# Shaping an antibody Fv against a bacterial DUF1697 protein

An aspartate on a helix, just ahead of a proline-phenylalanine-proline loop, marked the middle of the site on this bacterial DUF1697 domain-containing protein. The binder was an antibody Fv, with its heavy chain (HC) and light chain (LC) each numbered sequentially. All structures and binding changes here were computed, and none was measured.

Target sequence: MESQIALLRGINVGGKNNLSMNELVGYFHEKGCHNVQTYIQSGNVVFEHDKTWGASEAAEIAQAIAASKGFSPHILILSAYDWLRVIDDNPFPTDDGKALHCFFLDSTPEQPNLARLDKLKTAAESYRLAGQVFYLFAPDGIGRSKLAAAVESALGIPVTARNFNTVQKLATMLHEA

Starting Fv: VH: QVQLQQSGADLVRPGASVKLSCTASGFSLLLHKVHWVKQRPEQGLEWIGRILYLYGFTKYAPKFQDKATLTADTSSNTAYLQLSSLTSEDTAVYYCGRRLYNGSWGQGTTLTVSS VL: DIVMTQSQKLMSTSVGDRVSITCKASQIIYDFLAWYQQKPGQSPKPLIYLASKRATGVPDRFTGSGSGTDFTLTINNVQSDDLADYFCLQYYSSVATFGAGTKLELK

In silico complex, binder last:
């Protein structure tokens, strides 16, 4: 039995793609997951399963949601080990966890356009691409950040973003489970 | 307030082992790294390594891989640096820190290795 | 390991001067560079992180600059309290390394 994390993208945003956390737990239970817990409405799931989940298991959850709710969220699965590696590899301050965002990539980008990102970043911003995680330190926030807005297109890979408070909270939930 | 309280000065003989402690307050060692740094008299700073307690993630500078062992005990919120096969080259002040940048270090522990 | 070179081991200055301390990395470390101040008998104190950002409580007269391999700590209007050893640190690699240090003393 291995603890894992699922990140959903694009649920409960602006009154669109509504999915309750109770419903979300149900989809995971029906696929044989145990100890399913959620954190906040953005769709952060901690669960246990006998098998290590990947893209095909994520697609099965997404298909079940599509069949009953009429939309198919993007879902990314990470192991507990990989999640804690995200914390271990972080080179940025965490005092204000909303200043630090992790962009989780579906795969390793082949030709990331870092030159474009360097052009867009402000003097206050810094970033690091480490494997399948793009760390963005934005002490002035990401709402007006041209860098943050360009991450997905510059990397050419679907990304799912979470602030570092969420990253740390999910790590705590893995430990307590 | 974040604080790191280190164990007191120690005098040990060559060949022995010693375990230096660093007790954290204001944060938990569970999800925060602790770094260790060595400073010999009239020499610069040397990074020894760091530990993240959860999953036992450790990293050592190559110079210290056979000299130092980093551990932590979350029940006492204390990190430890164990040094083995002590020689006069191990005589130094040892610091612990929550992070290598933008953070406070402990007050240091003076280790003297003398025959 | 990434070697950090502080070519100036000792610098003499006067109160009120502008001083620049340099640090060179043996490979590109982008902006993952910190500066430390250490006074005699004290723990190292962080000054600068991410090459240019001041740590909490650091006066504006301390500025960091550079990226890639070449980095500078500039101290404007040097005070007597600024006479200390200064170390750079790279934390780009999982194995962090310090420069050998630059001592700033009164002329």

That aspartate, target D88, began in a salt bridge with HC R50. HC CDR2 covered the helix around it, while HC CDR3 and the LC met the target's P91–P93 loop, and the LC also reached nearby strands. Each trial was compared with the reference, meaning the best design up to that point.

## 1. HC Y55L and LC Y91D/Y92V

HC Y55 rested on target Y81. LC Y91 only grazed target P91 and R128, while LC Y92 lay against R128 and hydrogen-bonded to it through its backbone.

Honestly, this mutant looked like a large step backward in predicted binding. No reliable pose emerged. Removing three aromatic rings at once may have cost too much packing, but no single mutation could be blamed.

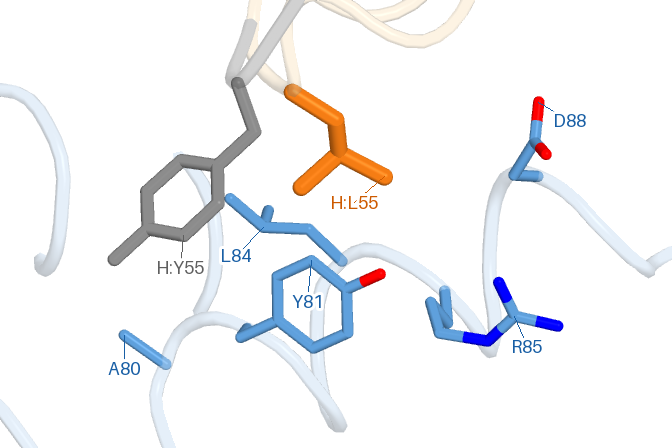
HC Y55L near target Y81, L84 and R85, with the old side chain gray, the new one orange and target residues blue. Dashes in these pictures mark polar contacts in a single prediction; the discussion ignores those that don't recur across predictions.

## 2. HC V34I and LC D31E

HC V34 had no persistent target contact, and LC D31, in CDR1, hydrogen-bonded to target S126.

With both mutations in place, the binder was predicted to outbind the reference, and it became the new one. LC E31 kept the S126 bond and added a salt bridge to target K121, plausibly because glutamate reaches one methylene farther. HC I34 stayed out of contact, though an indirect contribution remained possible.

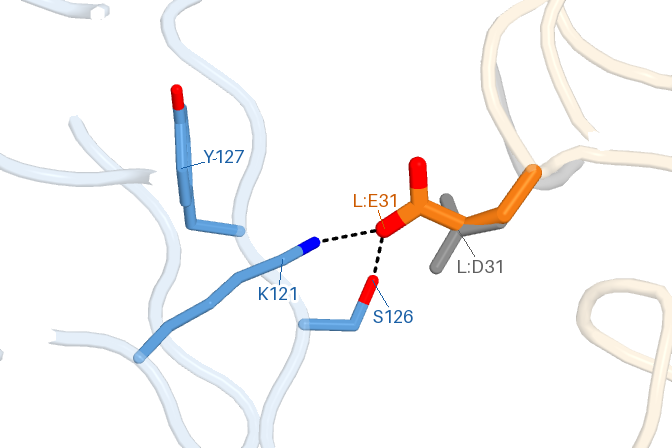
LC D31E with target K121, S126 and Y127.

## 3. HC L30V and LC Y49K

HC L30 leaned on target H175, and the framework residue LC Y49 lay against target P93.

This variant was modelled as engaging the target far less strongly than the reference did, and its placement was too uncertain to interpret. Valine may have been too short for H175, or lysine a poor substitute for a ring against proline.

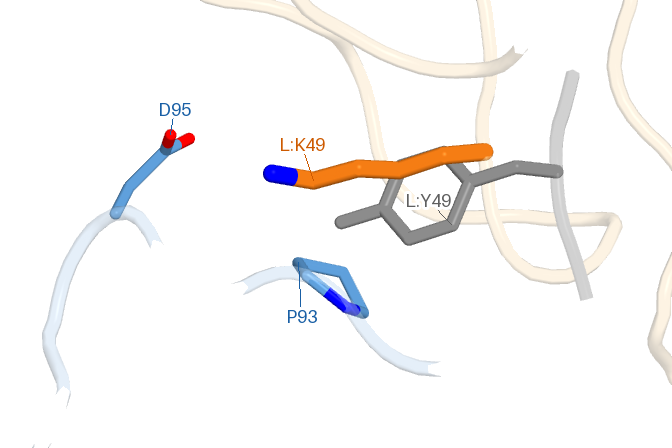
LC Y49K with target P93 and D95.

## 4. HC H32E/Y55P and LC E31Y

HC H32 brushed target T94 and Q168, and HC Y55 now contacted target A80, Y81 and L84. LC E31 held target K121 and S126.

Predicted binding was tighter, and all three mutations entered the reference. HC E32 made no lasting contact, and HC P55 touched only L84. LC Y31 gave up the salt bridge but packed against S126 and hydrogen-bonded to the backbone of target Y127. Elsewhere, HC L52 gained target I87, and HC R99 bonded to T94. Proline may have settled CDR2 against the helix, although its effect was not isolated.

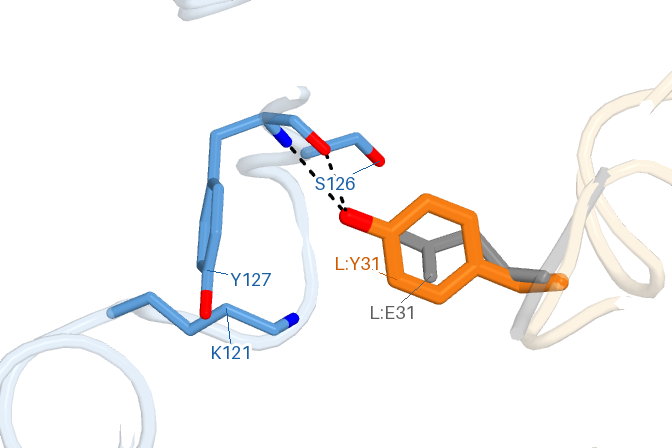
LC E31Y with target K121, S126 and Y127.

## 5. HC K33F and LC F32W

HC K33 lay along target D88 and hydrogen-bonded to the backbone of target D88 and N90. LC F32 nestled against target P91, F92 and R128.

The mutant looked like a major setback in computed binding, with no trustworthy pose. Phenylalanine cannot donate lysine's side-chain hydrogen bonds, and tryptophan may have crowded the loop. Either could have been responsible.

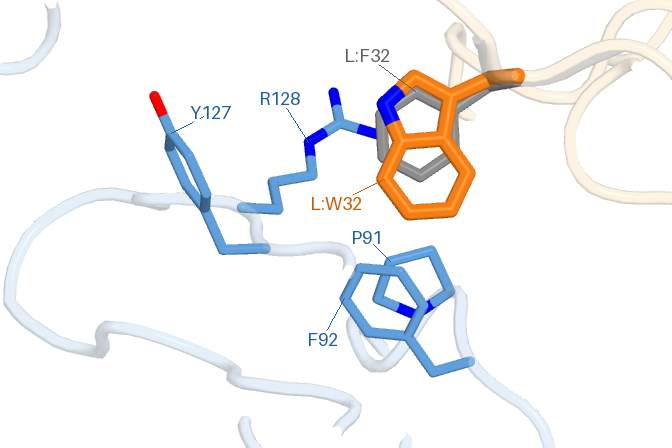
LC F32W with target P91, F92, Y127 and R128, the variant laid onto the earlier design's pose.

## 6. HC Y53P and LC Y31E

HC Y53 had no stable contact with the target. LC Y31 touched target S126 and the Y127 backbone.

With these in place, the binder appeared in the model to outbind the reference, and both were carried forward. LC E31 recovered its K121 salt bridge and S126 hydrogen bond. HC P53 made no steady contact but may have stiffened CDR2. The gain could have come from either chain.

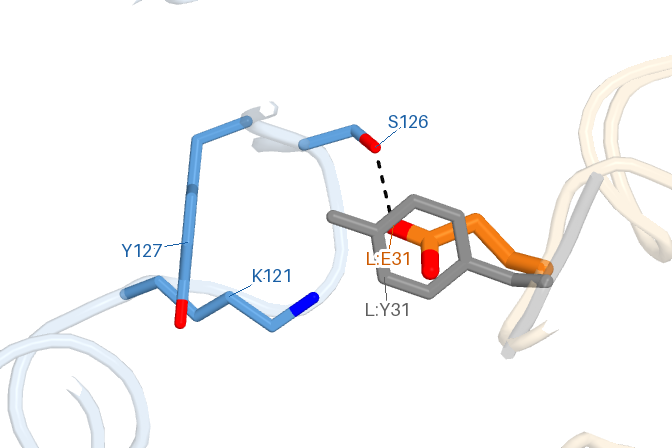
LC Y31E with target K121, S126 and Y127.

## 7. HC L52I and LC Y91G

HC L52 sat on target I87 and D88, while LC Y91 skimmed target P91 and R128.

The variant was predicted to engage far more weakly than the reference. The pose moved: HC I52 met target N35, and LC G91 formed a backbone hydrogen bond with target A177. HC L31 lost target I87, and the K121 salt bridge disappeared. Branching near the backbone may have spoiled the fit of HC 52, or glycine may have loosened LC CDR3.

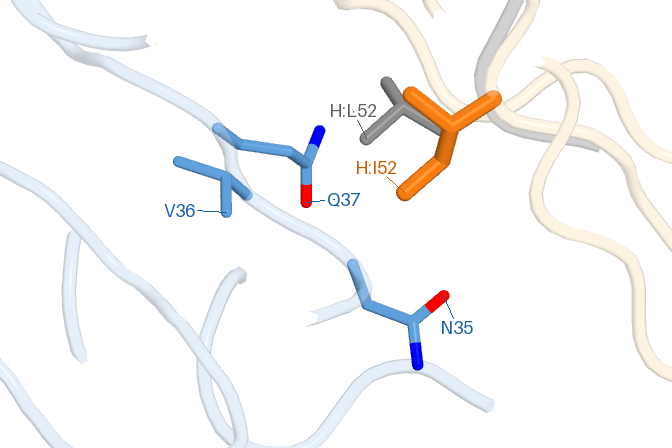
HC L52I with target N35, V36 and Q37, the old binder laid onto the new pose.

## 8. HC L52V and LC F32W

The same HC leucine, spanning target I87 and D88, was changed alongside the LC phenylalanine on target P91, F92 and R128.

Computed affinity fell far below that of the reference. HC V52 kept D88 but no longer reached I87, whereas LC W32 retained the phenylalanine's partners. The lost hydrophobic contact was the visible suspect, but tryptophan had now accompanied two large drops and could not be cleared.

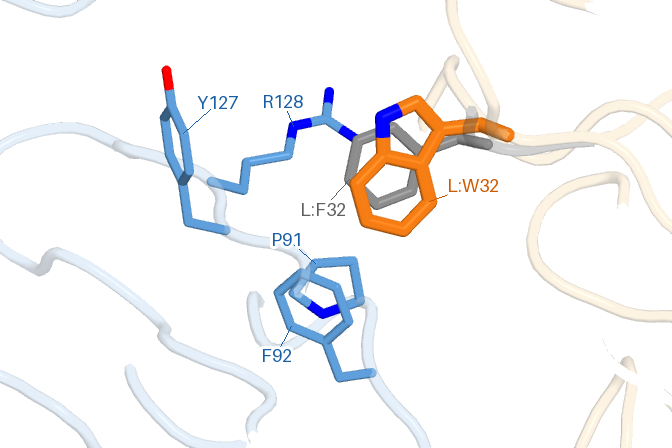
LC F32W with target P91, F92, Y127 and R128.

## 9. HC L54G and LC Y91N

HC L54 packed against target L84 and H175, and LC Y91 lay at the fringe of target P91 and R128.

Honestly, the prediction looked like a wash, and the reference stood. HC G54 lost the leucine's contacts, LC N91 remained marginal, and LC L50 picked up target P93. Either that offset the loss, or neither original side chain was contributing much.

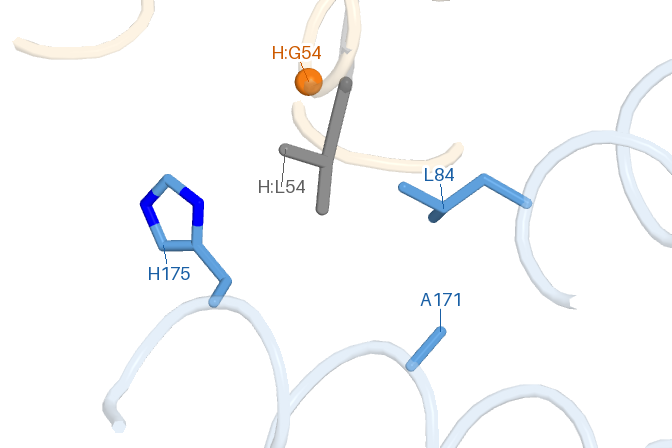
HC L54G with target L84, A171 and H175.

## 10. LC F32I/Y92I

Both original rings lay against target R128, with LC F32 also covering target P91 and F92.

With F32I/Y92I in place, the binder was expected to roughly match the reference, which was retained. LC I32 preserved the packing, suggesting that a nonaromatic hydrophobe could serve there. LC I92 hardly reached R128, and both the K121 salt bridge and the contact between HC L31 and target I87 vanished, at little apparent cost.

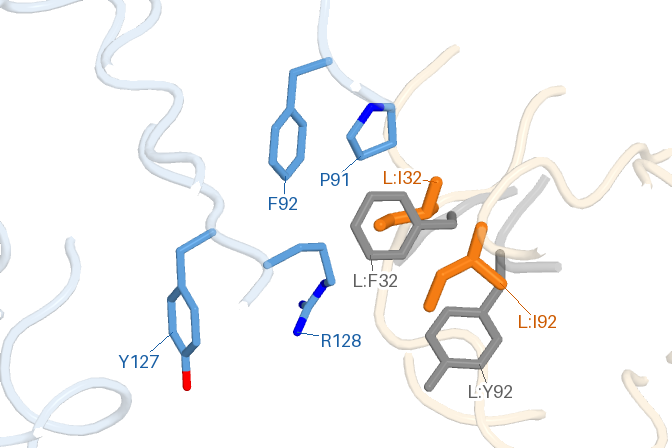
LC F32I/Y92I with target P91, F92, Y127 and R128.

## 11. HC R50Y and LC Y49F

HC R50 formed the salt bridge to target D88, and LC Y49 covered target P93.

In the model, this variant engaged about as strongly as the reference and did not replace it. HC Y50 hydrogen-bonded to D88 and packed against it, so a neutral donor apparently sufficed. LC F49 stayed on P93, suggesting that the hydroxyl was dispensable.

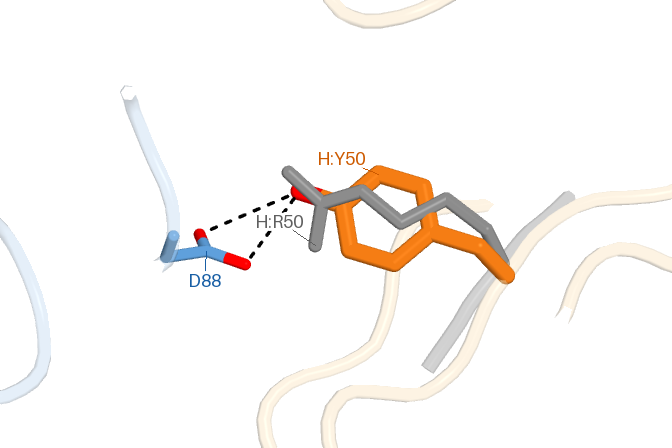
HC R50Y with target D88.

## 12. HC L30I and LC F32R/Y92L

HC L30 contacted target H175, LC F32 covered target P91, F92 and R128, and LC Y92 flanked R128.

Predicted binding was much weaker than for the reference. HC I30 lost H175. LC R32 bonded to the target's Y127 backbone but left P91, and LC L92 kept only the backbone bond to R128. HC L31 and L54 lost target I87 and L84, respectively, and the K121 salt bridge broke. Placing arginine beside R128 may have been repulsive, though the damage extended across both chains.

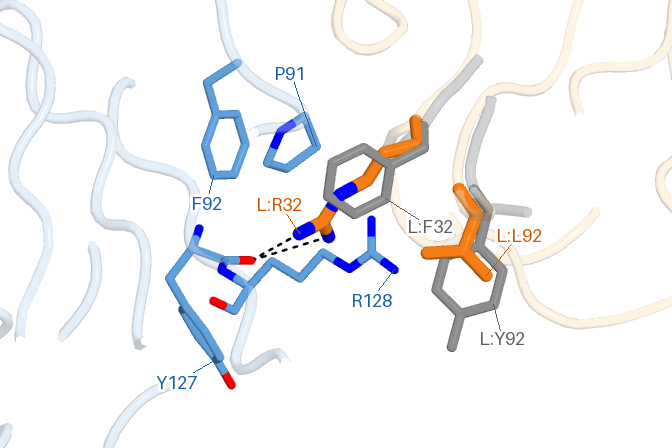
LC F32R/Y92L with target P91, F92, Y127 and R128.

## 13. HC Y101F and LC E31D

HC Y101, in CDR3, rested on target P93, while LC E31 linked target K121 and S126.

The mutant looked like a draw in computed binding, leaving the reference unchanged. HC F101 spread over target P91, F92 and P93. LC D31 kept S126 but lost K121, LC L50 gained S126, and HC L31 slipped off target I87. Broader packing may have compensated, or the salt bridge may have been worth little.

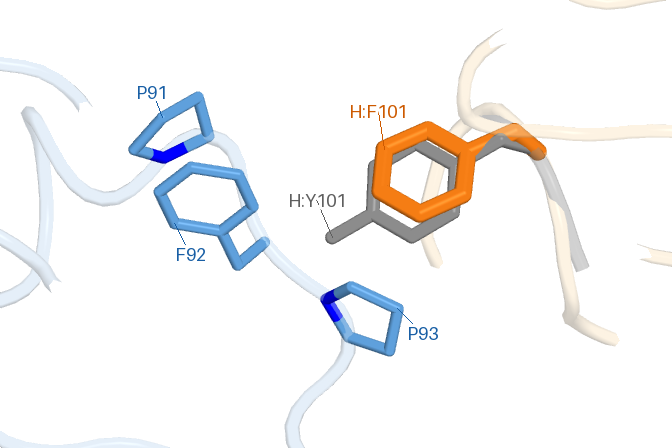
HC Y101F with target P91, F92 and P93.

## 14. HC N102K and LC Y92F

HC N102 hydrogen-bonded to target D95. LC Y92 held target R128 through its ring and backbone.

With these mutations, the binder was predicted to match the reference, so neither was kept. HC K102 packed against D95 and formed a salt bridge, perhaps adding little because HC R99 already paired with that carboxylate. LC F92 preserved the tyrosine's interactions, which did not require a hydroxyl.

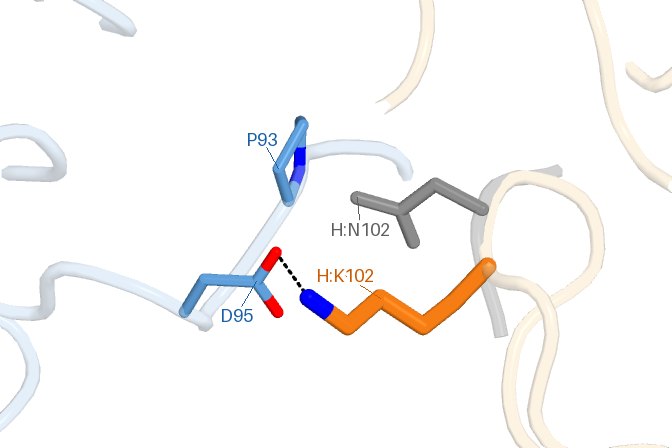
HC N102K with target P93 and D95.

## The best design

The design from trial 6 was the best overall, carrying HC H32E/V34I/Y53P/Y55P and LC D31E. Its interface was confidently modelled, and its predicted binding was far better than that of the starting Fv.

Final Fv: VH: QVQLQQSGADLVRPGASVKLSCTASGFSLLLEKIHWVKQRPEQGLEWIGRILPLPGFTKYAPKFQDKATLTADTSSNTAYLQLSSLTSEDTAVYYCGRRLYNGSWGQGTTLTVSS VL: DIVMTQSQKLMSTSVGDRVSITCKASQIIYEFLAWYQQKPGQSPKPLIYLASKRATGVPDRFTGSGSGTDFTLTINNVQSDDLADYFCLQYYSSVATFGAGTKLELK

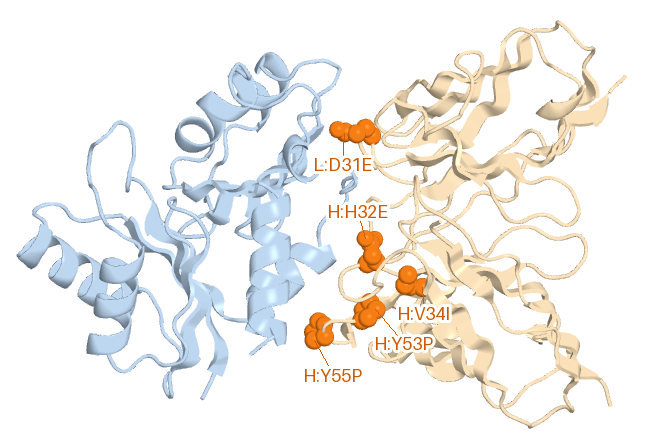
The final complex, with the target pale blue, the binder pale orange and side chains that differ from the start as orange spheres.

## What this target wants

Mutations always came in groups, so preferences at single positions remained inferences. On the target's helices, the predictions favored hydrophobic cover: HC L30 on H175, HC L31 and L52 on I87, and HC F57 across Y81, L84, R85 and D88. Prolines at HC 53 and 55 accompanied gains, while HC 54 tolerated glycine. Target D88 suited hydrogen-bond donors, with lysine at HC 33 and arginine or tyrosine at HC 50. Target D95 was served by HC R99 and either asparagine or lysine at HC 102.

Over the target's P91–P93 loop, the predictions favored tyrosine or phenylalanine at HC 101 and LC 49, and phenylalanine or isoleucine at LC 32. On the strands, LC L50 and K53 covered target F137, and a ring at LC 92 preserved packing on target R128, although isoleucine was tolerated. Glutamate at LC 31 reached target K121, but that salt bridge did not appear essential.

The substitutions to avoid were those seen only in large predicted losses, notably valine or isoleucine at HC 30 and 52, phenylalanine at HC 33, tryptophan or arginine at LC 32, lysine at LC 49, and aspartate or glycine at LC 91.